The starting design was a nanobody, modelled with all three of its CDR loops against a largely helical face of a MerR family transcriptional regulator from Bacillales. Every complex described here was predicted, and every effect on binding was computed from those models rather than measured.

The target sequence: MSYTVKDISTKTGVTAHTLRFYEKQGVLPYAERTKNGIRMYDESSIEWIETILALRSTGIPLADLKHYVDLYKEGDSTLQQRKEIMNNHKVKVEEQILQLIKTLGRINYKMALYDVQLEELERSNCTL

The starting nanobody: QWQLVESGGGLVQAGGSLRLSCTASGFSFRFFRNGWYRQTAGNEREWVAFIMPFGKTDYADSVKGRFTISRDNAKNTVYLQMNSLKPEDTAVYYCAARPDPFFGISPSTPYYWGQGTPVTVSS

Computed backbone of the complex, before any changes:
Amino acid sequence: MSYTVKDISTKTGVTAHTLRFYEKQGVLPYAERTKNGIRMYDESSIEWIETILALRSTGIPLADLKHYVDLYKEGDSTLQQRKEIMNNHKVKVEEQILQLIKTLGRINYKMALYDVQLEELERSNCTL
Amino acid sequence: QWQLVESGGGLVQAGGSLRLSCTASGFSFRFFRNGWYRQTAGNEREWVAFIMPFGKTDYADSVKGRFTISRDNAKNTVYLQMNSLKPEDTAVYYCAARPDPFFGISPSTPYYWGQGTPVTVSS
């Protein structure tokens, strides 16, 4: 199954310009072209694209992705090095999760305070 | 439907050469690792050579320097050039392919196999 750049952009929310940029930087596979020059991606390319976009959305540096792709192309001998790159980023993602949980806790506390304040306003109005 | 079709097997004199081909239909080899295995009667399949999606190759010690694996993605075909053939190279040769995606795959993922092409090396 082949997909156009428009199909991928709709699915992922990423512009065609950004996809071309990532291809040029060596972090995505090059699209294949029809004889009319239309760029097409296969299913395996889509999974690659989605993985790169997910890692970028959590702040992995482009240089680390390029290094990871170069290691992948070398084959199984680099598997330990590839694991280390992902582990380093995993730690950073875990820190982001903890900060979001902490922020959510602050929001929940504020929501509870508003509930009490609104209840008190309602009681005051009812006693006239 | 996915298929792998081997060809190029046959009878050849010791010291001779043969080129095996394996063509995929129904899928592209682009992000697959491809390999050749061989089997003699009563024995397990023996690994011969691999080629990775981006061209890295490796060979069994018994064939290093004599066999060359290559791939033509435009023809969706993998080749095994067998030179300086010996009687002990006599076997049924099988093409194998497995996905090797960027994001990784379980090592227990099964290979796709061709039907096999017999090679006989006479003295």

Residues are numbered sequentially along each chain, not by an antibody scheme. The binder's F31 in CDR1, F54 in CDR2 and F102 in CDR3 gathered around the target's W48, and the latter two also met its Y72. Around this aromatic patch, the binder's R30 and R33 formed salt bridges with the target's E32 and D76, respectively.

The first mutant, F31->Q, put a polar amide in place of a ring that rested against the target's P29, S44 and W48. Predicted affinity fell. The mutant could not be placed reliably on the target, but glutamine was probably a poor partner for the proline and tryptophan rings.

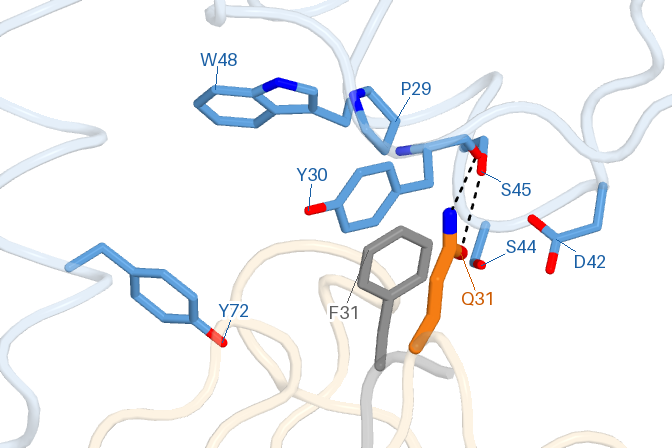
F31->Q, with the old side chain in gray, the new one in orange, and target residues including P29, S44 and W48 in blue. Dashes in these pictures mark polar contacts in a single prediction; the text goes by what most predictions agree on, which may be fewer bonds.

F31->T offered the same target residues a short, branched side chain. It was disfavored by the calculation relative to the start, and its position was also uncertain. Both results suggested that this site needed a broad nonpolar surface, and F31 stayed.

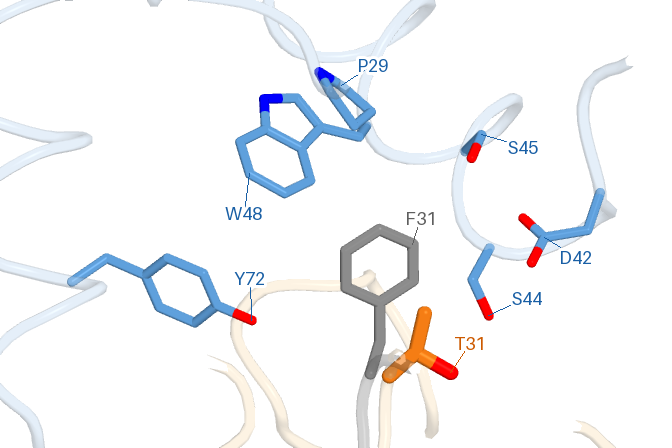
F31->T, overlaid on the earlier pose beside the target's P29, S44 and W48.

In CDR3, F102->P replaced a ring that touched the target's W48, T51, I52, Y68, V69 and Y72. The mutation was predicted to boost binding, making this the best design so far. Proline retained W48 and Y72 and made a backbone hydrogen bond to Y68. Nearby, the binder's P53 reached the target's Y72, and its F103 shifted from the target's E47 to T51. The compact, rigid residue may have let the loop settle differently.

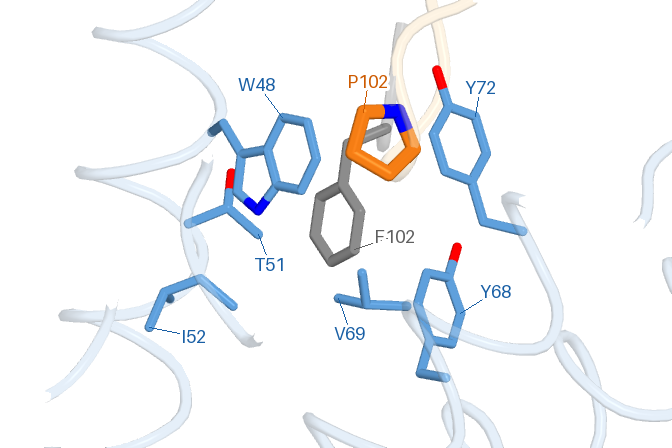
F102->P among the target's W48, T51, I52, Y68, V69 and Y72.

On that background, P101->G removed a proline that only grazed the target's Y72. Predicted affinity held about level, and the mutation was not kept. Glycine was equally peripheral, and new contacts from the binder's F31 to the target's S45, and from its M52 to the target's D76, brought no clear benefit.

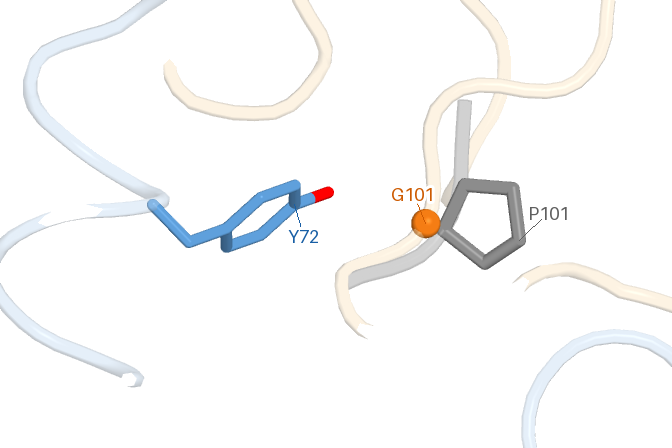
P101->G beside the target's Y72.

G104->P stiffened a CDR3 position that had no consistent contact with the target. Predicted affinity rose, and F102->P/G104->P became the best design so far. The proline merely brushed the target's Y68, while the binder's I105 gained contact with the target's E47. The benefit probably came from restricting the loop's shape.

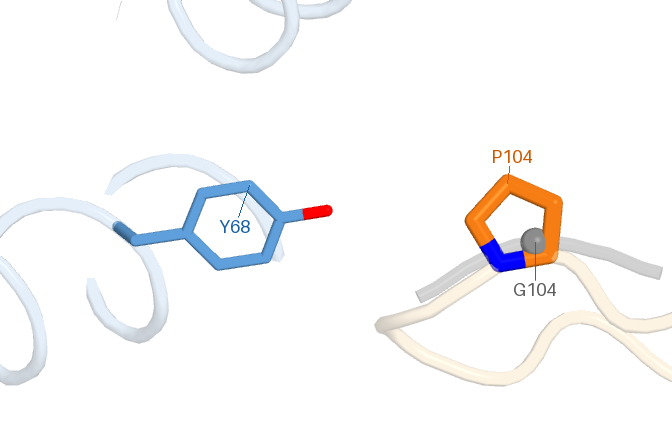
G104->P near the target's Y68.

Next, I105->T made the residue lying against the target's E47 smaller and more polar. It was predicted to be harmless, but offered no gain and was left out. Threonine kept the contact, which apparently did not require a wholly nonpolar side chain.

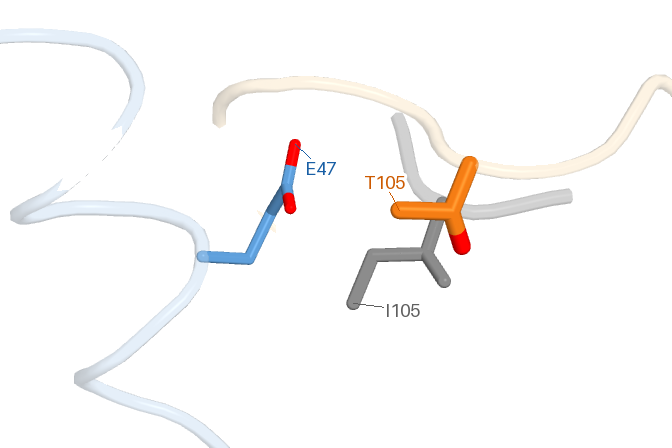
I105->T beside the target's E47.

In CDR2, P53->I changed a proline that leaned on the target's Y72. The calculation disfavored it. Isoleucine scarcely reached that tyrosine, and the binder's F54 lost the target's W48, so the proline may have helped position its aromatic neighbor.

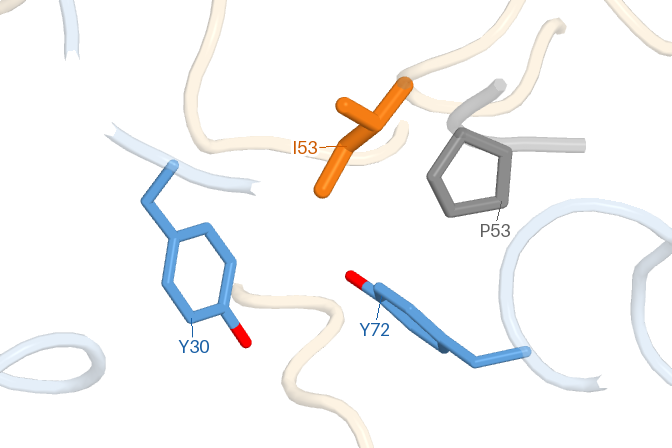
P53->I with the target's Y30 and Y72.

P102->W placed a large aromatic where proline touched the target's W48 and Y72 and hydrogen-bonded through its backbone to Y68. Predicted affinity fell sharply, and no dependable binding arrangement emerged. Since phenylalanine had been accommodated here, tryptophan's extra bulk may have compounded the loss of proline's backbone constraint.

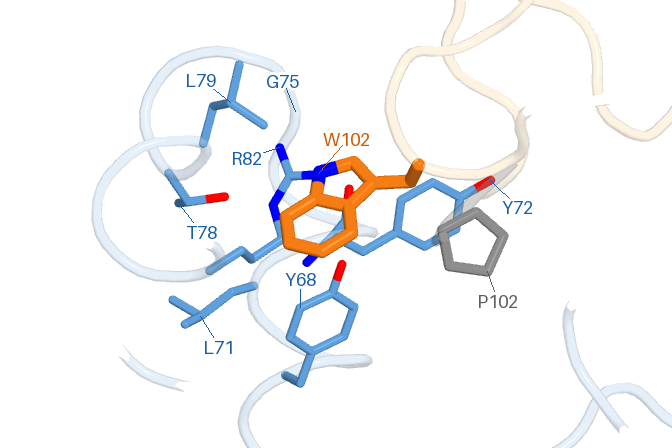
P102->W, overlaid on the earlier pose near the target's Y68, Y72 and R82.

P104->M exchanged the proline at the edge of the target's Y68 for a long, flexible side chain. This was predicted to diminish binding. Methionine found no stable partner, and the binder's P102 lost its backbone hydrogen bond to the target's Y68, consistent with P104 shaping the loop.

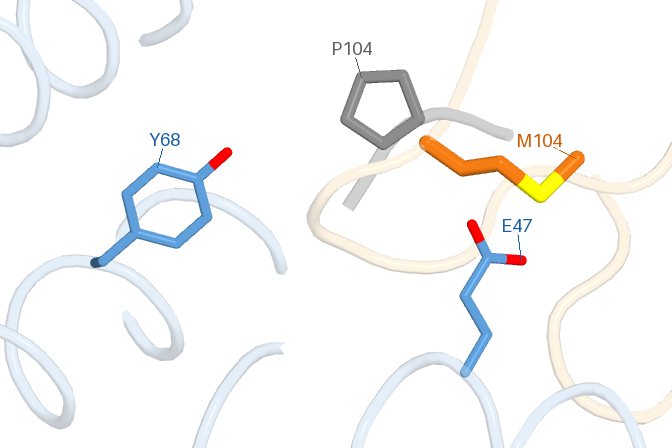
P104->M with the target's E47 and Y68.

Back in CDR2, F54->S substituted a small polar residue for the ring contacting the target's W48, Y72 and K73. It was predicted to be very harmful. The modelled complex was too uncertain to interpret, though serine presumably could not cover the same aromatic surface.

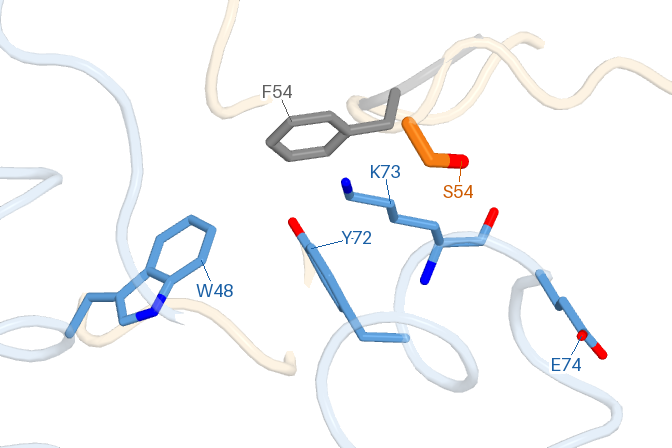
F54->S, overlaid on the earlier pose by the target's W48, Y72 and K73.

The best design so far was still F102->P/G104->P, and the next mutant added P101->G at the position skimming the target's Y72. The calculation favored it, and the mutation was carried forward. Glycine itself hardly engaged the target, but the binder's M52 now met Y72 and its P102 settled against the target's Y68. The binder's D100 traded its backbone hydrogen bond to Y72 for a side-chain one and no longer sat near the target's like-charged D76, while its F31 lost the target's S44. This mutation had been neutral before G104->P, so flexibility at 101 may have helped only once the loop was braced at 104.

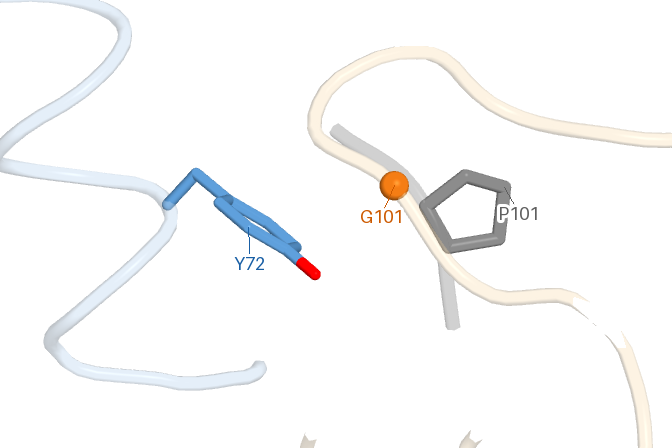
P101->G next to the target's Y72.

P102->A then trimmed the proline that contacted the target's W48, Y68 and Y72, with backbone hydrogen bonds to Y68 and R82. Predicted affinity dropped steeply against the new best design so far, and the nanobody's placement became unreliable. Small size alone therefore seemed unlikely to explain proline's advantage; its ring probably supplied both fit and backbone geometry.

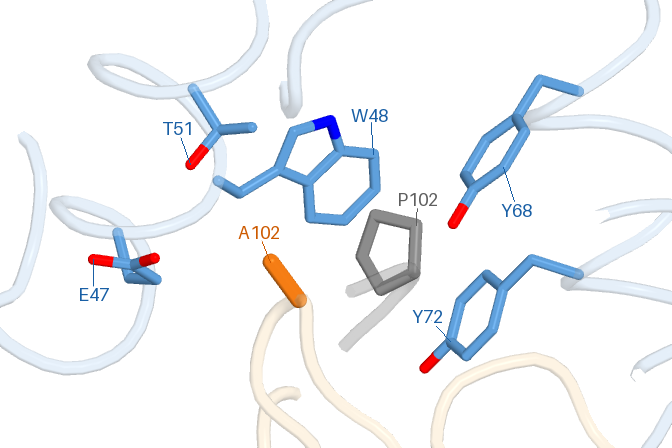
P102->A, overlaid on the earlier pose near the target's W48, Y68 and Y72.

F103->V shortened a side chain that by now lay among the target's W48, T51, I52, L55, Y68 and M86. It was strongly disfavored by the calculation. Valine reached only the target's E47 and T51, apparently too short to fill this hydrophobic pocket. The binder also lost M52's contact with Y72 and P102's hydrogen bond to R82.

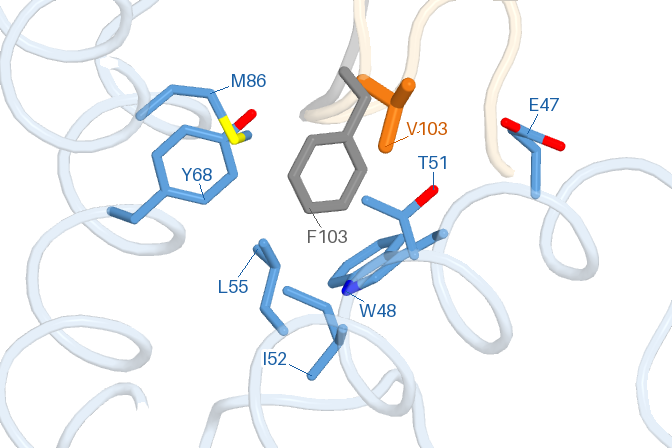
F103->V among the target's E47, W48, T51, I52, L55, Y68 and M86.

F54->E introduced a negative charge where the ring met the target's W48, Y72 and K73. This was predicted to diminish binding greatly, and no trustworthy pose remained. Although glutamate can pair with lysine, this result and the serine one both pointed to a need for nonpolar contact.

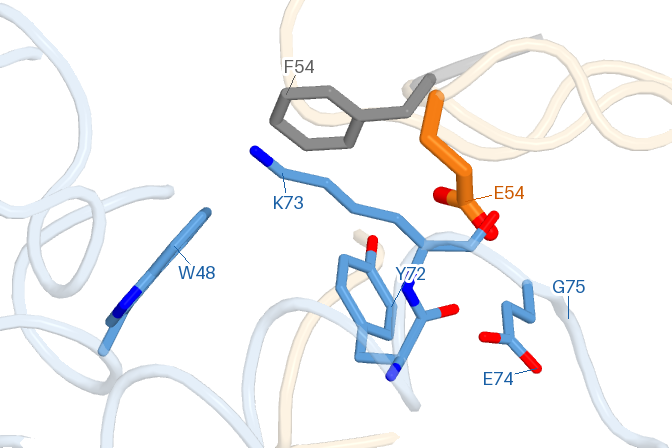
F54->E, overlaid on the earlier pose by the target's W48, Y72, K73 and E74.

P104->A put a methyl side chain where proline lightly touched the target's Y68. Predicted affinity fell. Alanine made no lasting contact, and although the binder's D100 and G101 gained interactions with the target's Y72, its P102 lost the bond to R82 and its F103 lost the target's M86. As with methionine, a less constrained loop was the likely cause.

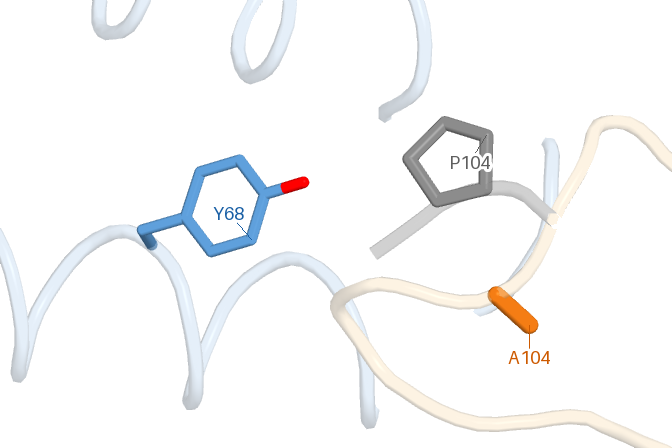
P104->A near the target's Y68.

G101->I added a branched side chain where glycine had only slight contact with the target's Y72. It was predicted to be harmful. Isoleucine reached the target's E47 and W48, and the binder's D100 regained its backbone bond to Y72. However, the binder's F31, M52 and P102 lost their respective interactions with S45, Y72 and R82. The added bulk may have displaced the rest of the interface.

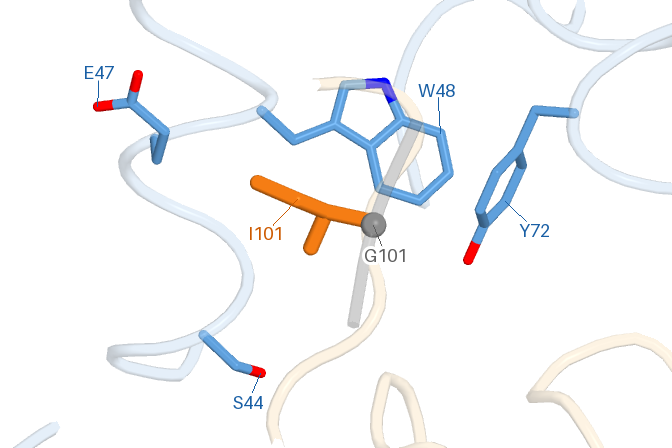
G101->I with the target's S44, E47, W48 and Y72.

The best design overall was P101->G/F102->P/G104->P. The calculation favored it strongly over the start, although its predicted interface was only moderately confident.

Its sequence: QWQLVESGGGLVQAGGSLRLSCTASGFSFRFFRNGWYRQTAGNEREWVAFIMPFGKTDYADSVKGRFTISRDNAKNTVYLQMNSLKPEDTAVYYCAARPDGPFPISPSTPYYWGQGTPVTVSS

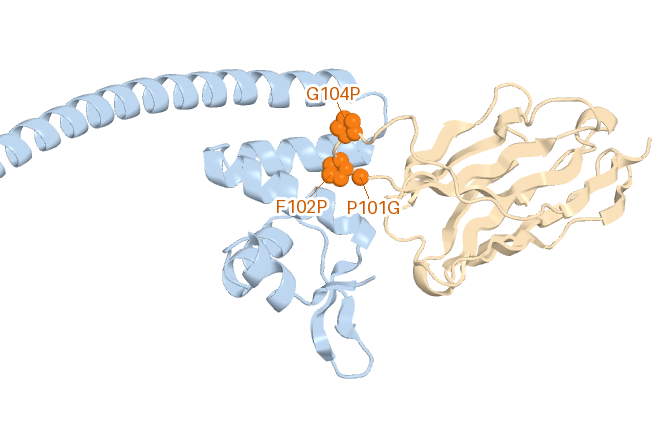
The whole final complex, with the target in pale blue, the binder in pale orange and the side chains changed by P101->G/F102->P/G104->P as orange spheres.

For this target, the predictions favored a binder that covered W48, Y68 and Y72 with nonpolar rings: phenylalanines at 31 and 54, proline at 102, and phenylalanine at 103 reaching toward the target's I52, L55 and M86. Prolines at 53 and 104, with glycine at 101, appeared to support that arrangement. The binder's R30 and R33 paired with the target's E32 and D76, though neither was varied, and position 105 tolerated threonine. The calculations argued against polar replacements at 31 or 54, alanine or tryptophan at 102, a short side chain at 103, and trading the loop-shaping residues for other hydrophobic ones.